The target was a bacteriophage Gp15 family protein from Dielma fastidiosa.

Target sequence: MNILVDQFPSKVKIDGKDYGLNTDFRIGLKIMFAMQDDGLTMQEKMIVMLQLLYKEIPNDLEKAVEYAIAFLNCNEHGKEKAGISVTLFSWEKDAKYIYSAIRQSHGIDLDNEKIHWWKFMYMFLDLNPDCFFNRLVGVRDRKAKGKMDKADKEFYRQNKDIIDLPLKLSPEEKLKIEQFRKLLGKAGDESG

Starting minibinder sequence: MTIKEFAIMILEKNNIDKAKEAKKIDDKKEIIELLLYFLKGDNPRAYKKIKRILKDDGSLPAIE

The two are predicted to dock like this:
């Protein structure tokens, strides 16, 4: 399929009925924000995905979920097509670097553009190797493998809060942190 | 299963009266609203995040 010539899918057929999709890349990104949010349960992530993606949620929920995931993955199997491990970037935290990388690599300003999710994903998979986003991903990857050289360590030291991604917390650690925040709320600032 | 059957399954685990209410609802919009209202009571932070993600008004999100 060629993103310049072929029309990307805008509907799915389930049990003989066509269901329209909201295909703008911002819808796909909002779904990805929910998918990467460790504070949401799988059921909550699924509700967000279905509500955002479908113009009308299909009656067959199991097929609706299956086809939604397939659409969001550009009908590719597994993670091989993504090109970058989902542990090496955050759609939400890295958003400005991804925006800049798309503009640098493709000459497209995503602000006020209406772009099909698949077209956005193919642009994202083909970023200039020199762009800052790819530099972040590269340092994160080498850090995870214990293979940072001297330049990587200096870059990391200077950019630690950009490079570090949110820690993955266990359910017990999340509960302890919330209890601690509640105690601090009695003595000072708190946010809900 | 349908979105209604899913909602009933979730609610039966947590709130039998809301599950009985869901069984009487045929409209998919109402079923989804009942689920979202339940999430507010069970996990208000998750409900707030979901409502913010679903709302698109171009405003900057509140700092939390």
């Amino acid at each position: 399929m060629n993103i310049l010539v072929d029309q990307f899918p805008s509907k799915v057929k389930i049990d003989g009925k066509d269901y329209g999709l909201n295909t703008d890349f911002r819808i796909g990104l909002k779904i990805m924000f929910a998918m990467q949010d460790d504070g949401l349960t799988m059921q909550e992530k699924m509700i967000v995905m279905l509500q955002l993606l479908y113009k009308e949620i299909p009656n067959d929920l199991e097929k609706a979920v299956e086809y939604a995931i397939a659409f969001l993955n550009c009908n590719e199997h597994g993670k091989e097509k993504a090109g970058i491990s989902v542990t090496l970037f955050s759609w939400e935290k890295d958003a400005k670097y991804i925006y800049s990388a798309i503009r640098q690599s493709h000459g497209i300003d995503l602000d006020n553009e209406k772009i099909h999710w698949w077209k956005f994903m193919y642009m994202f998979l083909d970023l200039n190797p020199d762009c800052f986003f790819n530099r972040l991903v590269g340092v994160r990857d080498r850090k995870a493998k214990g293979k940072m050289d001297k330049a990587d360590k200096e870059f990391y030291r200077q950019n630690k809060d950009i490079i570090d991604l949110p820690l993955k917390l266990s359910p017990e650690e999340k509960l302890k942190i919330e209890q601690f925040r509640k105690l601090l709320g009695k003595a000072g600032d708190e946010s809900g | 299963m349908t979105i209604k059957e899913f909602a009933i399954m979730i609610l039966e685990k947590n709130n039998i009266d809301k599950a009985k209410e869901a069984k009487k609802i045929d409209d998919k919009k109402e079923i989804i609203e009942l689920l979202l209202y339940f999430l507010k009571g069970d996990n208000p932070r998750a409900y707030k995040k979901i409502k913010r993600i679903l709302k698109d008004d171009g405003s900057l999100p509140a700092i939390e």

All structures were computed rather than measured, so every effect on binding is a prediction.

For the binder mutation L54Y, the predicted outcome was a loss of affinity relative to the parent, the best design so far. L54, in helix 4, had rested against target Q51 and L52, whereas the variant could not be placed reliably. The rigid tyrosine ring may have fitted this site poorly.

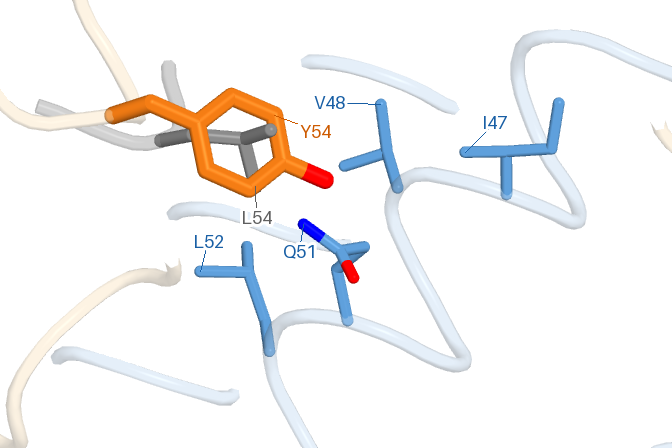
L54Y, with the old side chain gray, the new one orange, and target I47, V48, Q51 and L52 blue. Dashes in these pictures mark polar contacts in a single prediction; only those that persist from model to model count as bonds in the text.

Under L54R, predicted affinity moved downward, and no dependable binding mode emerged. Arginine's charged end was probably a poor substitute for leucine beside the nonpolar target L52.

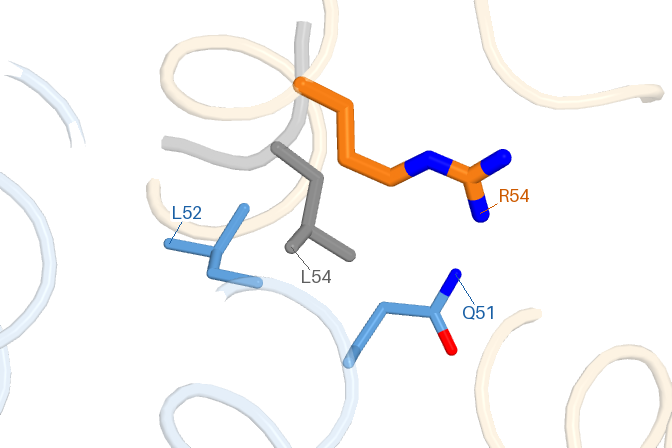
L54R with target Q51 and L52.

Carrying N43S+E64D, the binder was expected to attach less firmly, and its placement became uncertain. Of these two loop residues, N43 had only grazed target G39, and E64 had no lasting partner. The contacts explained little, and neither mutation could be blamed alone.

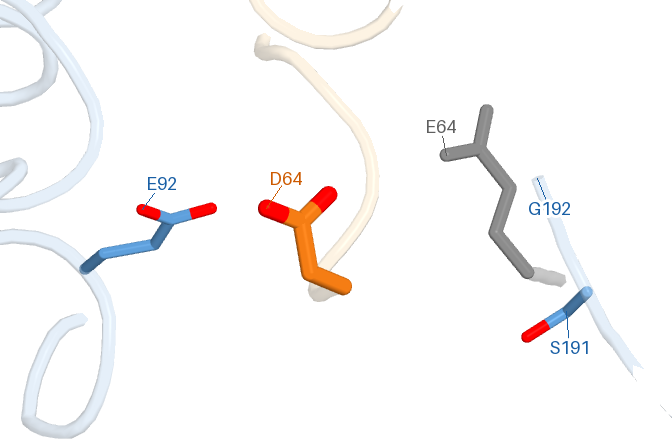
E64D, overlaid on the parent's pose, with target E92, S191 and G192.

For I10K, the prediction was a loss of affinity. I10, in helix 1, had brushed target Q43, and the variant found no convincing orientation. With so little contact to lose, the charge may instead have disturbed the binder's own packing.

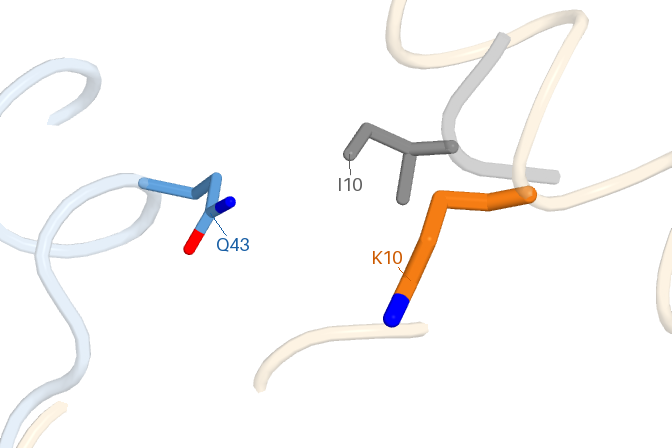
I10K, overlaid on the parent's pose, with target Q43.

Under L54N, computed affinity fell, with no trustworthy model of the complex. Asparagine is close to leucine in size but polar, suggesting that the site at target Q51 and L52 needed hydrophobic character as well as a suitable shape.

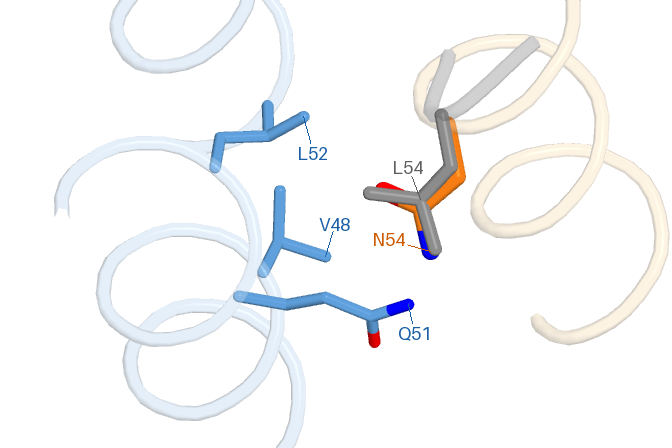
L54N with target V48, Q51 and L52.

With T2I, the binder was predicted to hold less firmly. T2 had lain against target N59, but the isoleucine's contacts could not be established. A threonine just before a helix can cap it through its hydroxyl, so the mutation may have destabilized the start of helix 1.

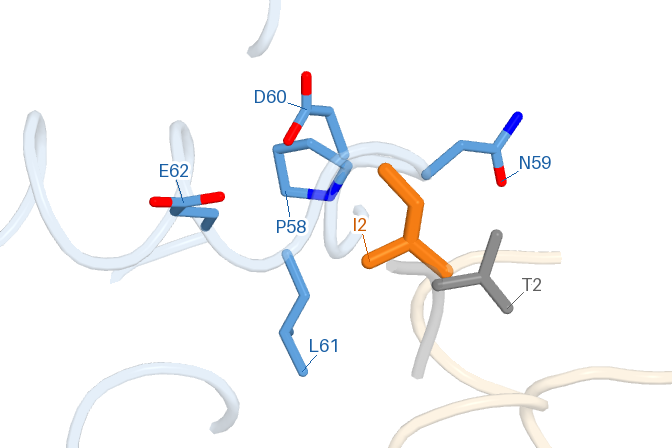
T2I, overlaid on the parent's pose, with target P58, N59, D60, L61 and E62.

For N15D, the predicted outcome was a gain of affinity, and this variant became the parent. Neither asparagine nor aspartate at this loop position touched the target consistently, so the contacts did not explain the gain.

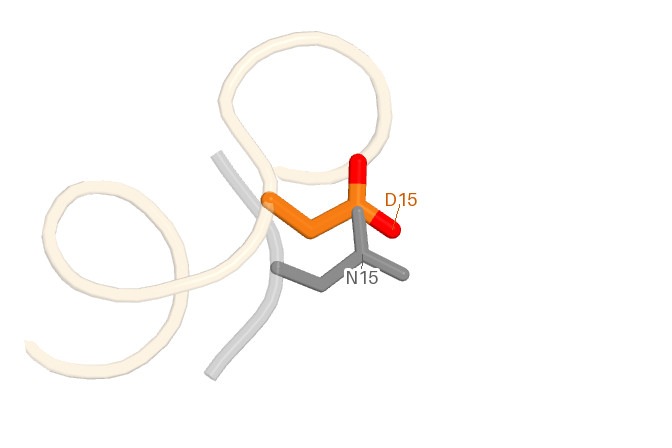
N15D, with the earlier binder overlaid on the new pose and no target residue close enough to draw.

Under L36F, modeled affinity moved sharply upward, and the mutation was carried forward. In helix 3, leucine had touched target E44 and I47, whereas phenylalanine touched only I47. Binder F6, L39 and K49 gained contacts with target I47, E44 and L40, respectively. Meanwhile, binder T2 lost a backbone hydrogen bond to target N59, and binder L35 and L54 parted from target I47 and Q51. The larger ring plausibly suited its nonpolar partner and resettled the surrounding interface.

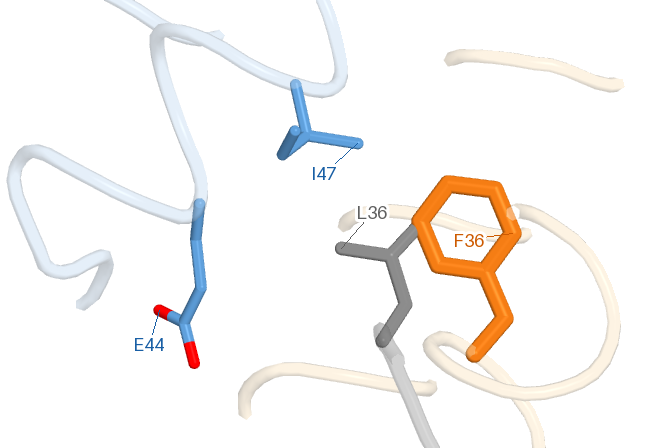
L36F with target E44 and I47.

Carrying I32N, the binder was expected to attach far less firmly. I32, in helix 3, had nestled against target Q51 and I57, and the variant lacked a reliable pose. An amide is costly to bury without hydrogen-bond partners and probably spoiled this hydrophobic contact.

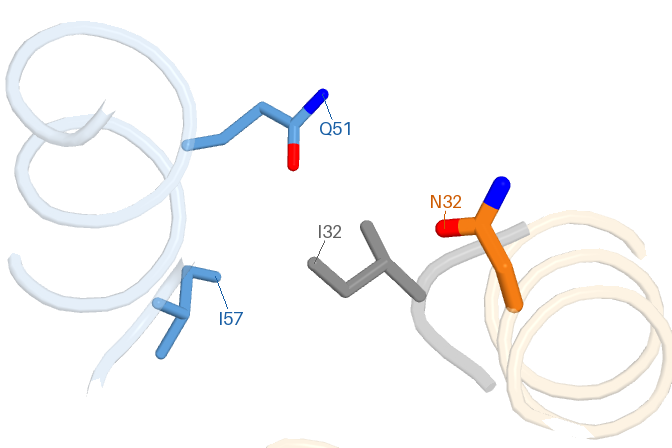
I32N, overlaid on the parent's pose, with target Q51 and I57.

For K28R+K55R, the prediction was a large loss of affinity. In helix 3, R28 kept the salt bridge to target E56 and the hydrogen bond to the backbone of I57, but traded a hydrogen bond to target N59 for packing along I57, P58 and N59. In the binder's last loop, R55 preserved a backbone hydrogen bond to target K30. The whole binder shifted, gaining contacts at its N terminus while its I53 left target F33. The bulkier arginines may have forced a poorer fit, though their effects could not be separated.

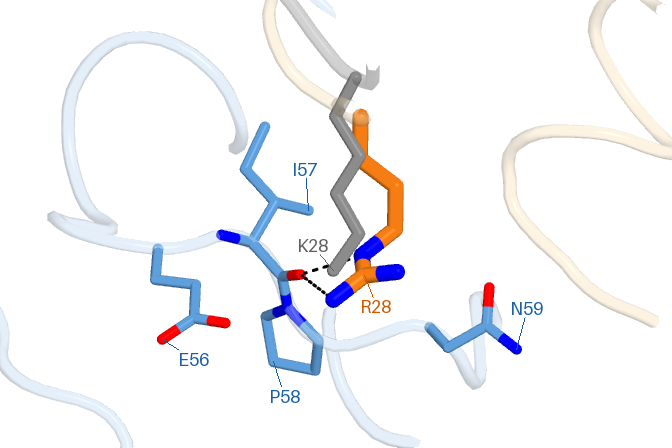
K28R with target E56, I57, P58 and N59.

Under F6W+L54M, predicted affinity rose, and both mutations entered the parent. In helix 1, W6 retained target Q43 and L61 and exchanged I47 and L184 for M46. Binder M54 reached target V48, Q51 and L52, where the parent's leucine had met only L52. Binder M1 and I3 also gained contacts, although K28 lost its salt bridge and hydrogen bonds. Flexible, nonpolar methionine may have fitted where tyrosine, arginine and asparagine had not, but the gain could be assigned only to the pair.

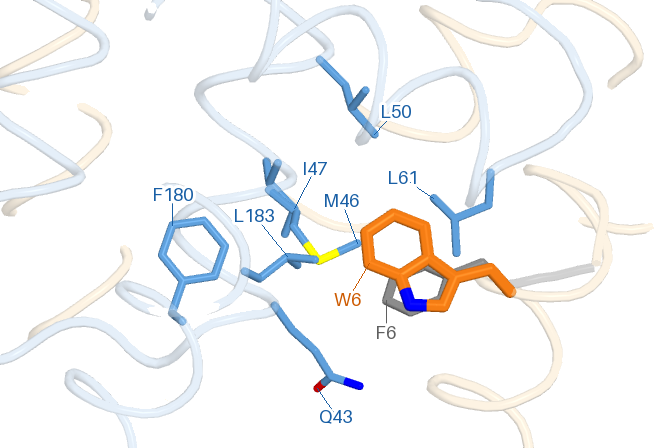
F6W with target Q43, M46, I47, L50, L61, F180 and L183.

With K28P+L60I, the binder was predicted to attach about as firmly, and the parent was retained. Proline lay against target I57 and N59 as lysine had. Binder I60 reached target R26 and K30 from a loop where leucine had no regular partner. Binder I32 gained target I57, but binder K29 lost its contact with target K55 and its hydrogen bonds to the backbone of Q51 and Y54. These changes may have canceled out.

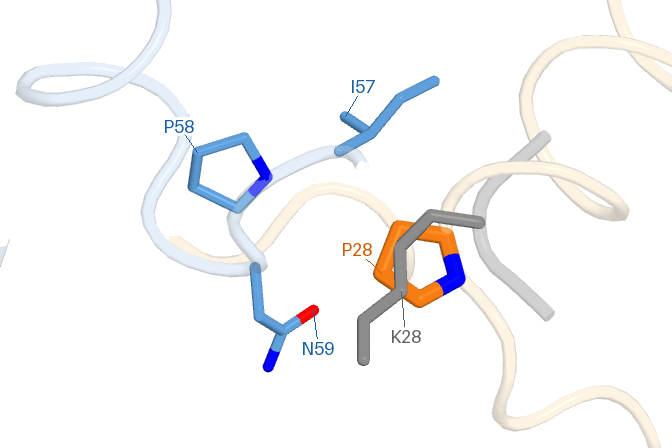
K28P with target I57, P58 and N59.

For G58E, the computed outcome was a large loss of affinity. Neither residue engaged the target steadily, and the separation of binder K29 from target K55 seemed too small to explain the result. The loop may have needed a backbone conformation that glycine adopts more easily.

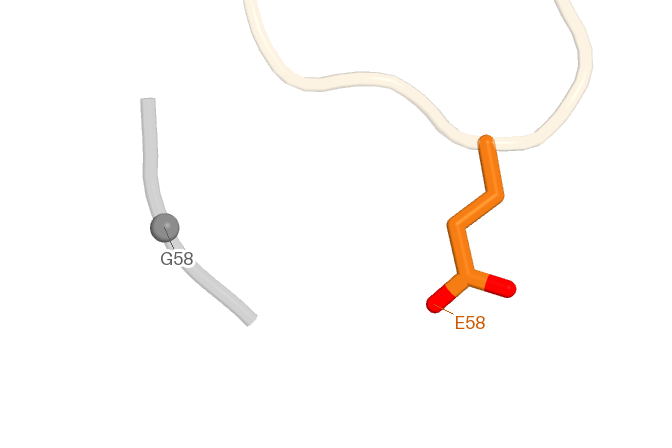
G58E, with the parent overlaid on the new pose and no target residue close enough to draw.

Under F38Y+L60I, predicted affinity moved downward. Position 38, in helix 3, had no persistent target contact with either ring, while I60 gained target R26, I27 and K30. Because L60I had appeared in a neutral pair, suspicion fell on the added hydroxyl of Y38, although no variant isolated it.

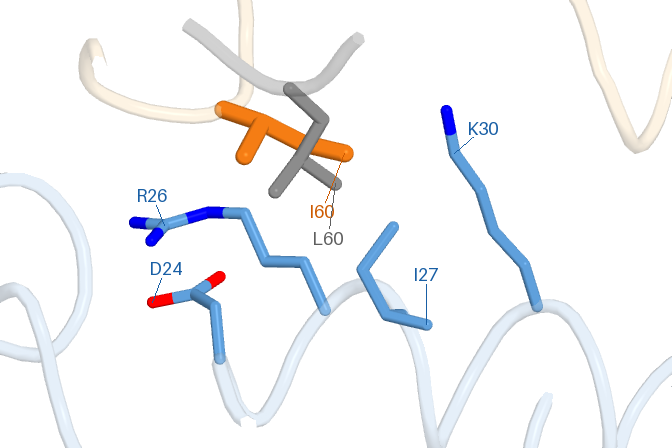
L60I with target D24, R26, I27 and K30.

Carrying K49Y+L60W, the binder was expected to hold far less firmly and could not be positioned with confidence. K49, in helix 4, had touched target L40 and formed a salt bridge with D37, whereas binder L60 had no stable partner. Removing the charge was a plausible cause, but the bulky tryptophan could also have contributed.

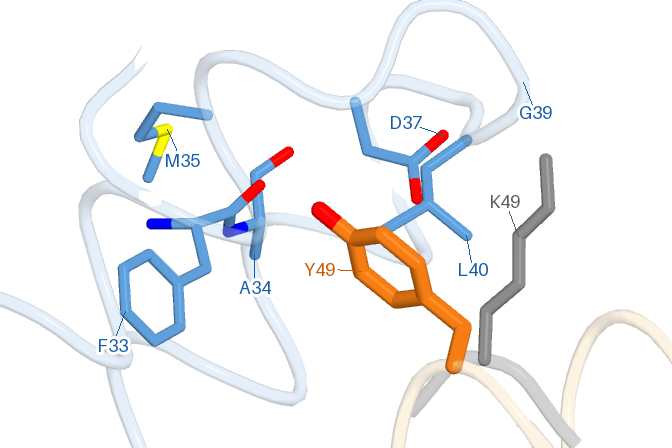
K49Y, overlaid on the parent's pose, with target F33, A34, M35, D37, G39 and L40.

For I16E, the prediction was essentially no change in affinity, and the mutation was not kept. This helix 2 position made no sustained target contact before or after, which may explain its tolerance of a charge.

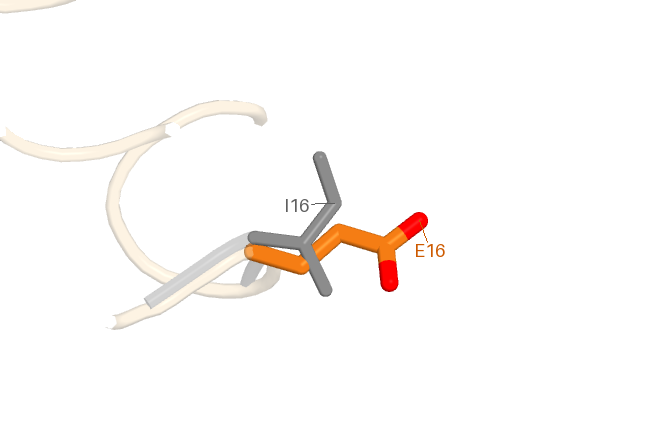
I16E, with no target residue close enough to draw.

Under Y47F, modeled affinity declined, although neither ring at this helix 4 position steadily touched the target. Binder W6 gained target I47, and binder K28 traded packing on target I57 for a hydrogen bond to its backbone and a salt bridge with E56. Binder K29, however, lost its hydrogen bonds to the backbone of target Q51 and Y54. The tyrosine hydroxyl may have supported the interface indirectly.

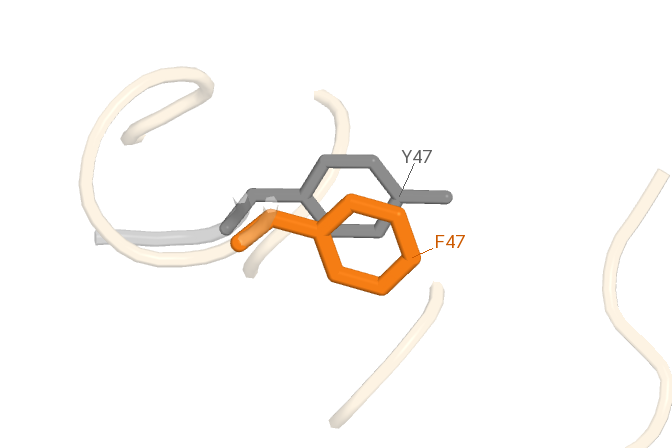
Y47F, with no target residue close enough to draw.

The best design overall carried F6W+N15D+L36F+L54M. It had a confidently modeled interface and was predicted to bind far better than the starting design.

Final sequence: MTIKEWAIMILEKNDIDKAKEAKKIDDKKEIIELLFYFLKGDNPRAYKKIKRIMKDDGSLPAIE

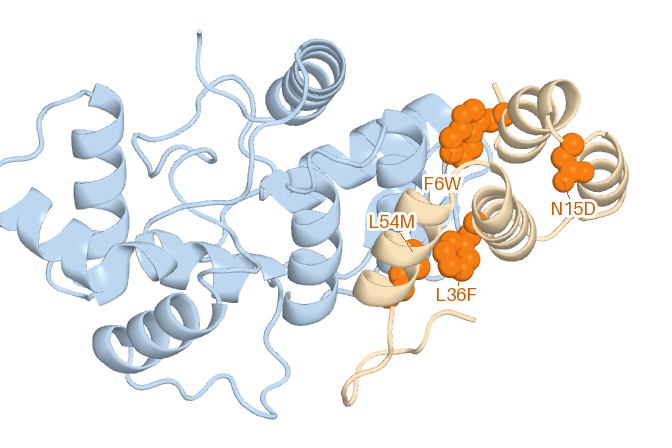
The final complex, with the target pale blue, the binder pale orange, and the side chains introduced by F6W+N15D+L36F+L54M as orange spheres.

The predictions favored a broad nonpolar face on the binder. Its I3 and W6 met the target around L61, its I32 and L35 covered target I47, and its I50, I53 and M54 spanned target F33, L40, V48 and L52. Tryptophan at 6 and methionine at 54 were favored together. Phenylalanine at 36 and aspartate at 15 each helped, though neither had a steady target contact in the final model. Polar links completed the interface: a salt bridge from binder K49 to target D37, and hydrogen bonds from binder K29 to the target backbone, binder N43 to target E44, and the backbone of binder K55 to target K30.

The predictions disfavored polar or charged replacements at binder positions 10, 32 and 54, including tyrosine at 54, as well as the pairs K28R+K55R, K49Y+L60W, N43S+E64D and F38Y+L60I. They also favored keeping binder T2, Y47 and G58, the last two despite their lack of lasting contact with the target.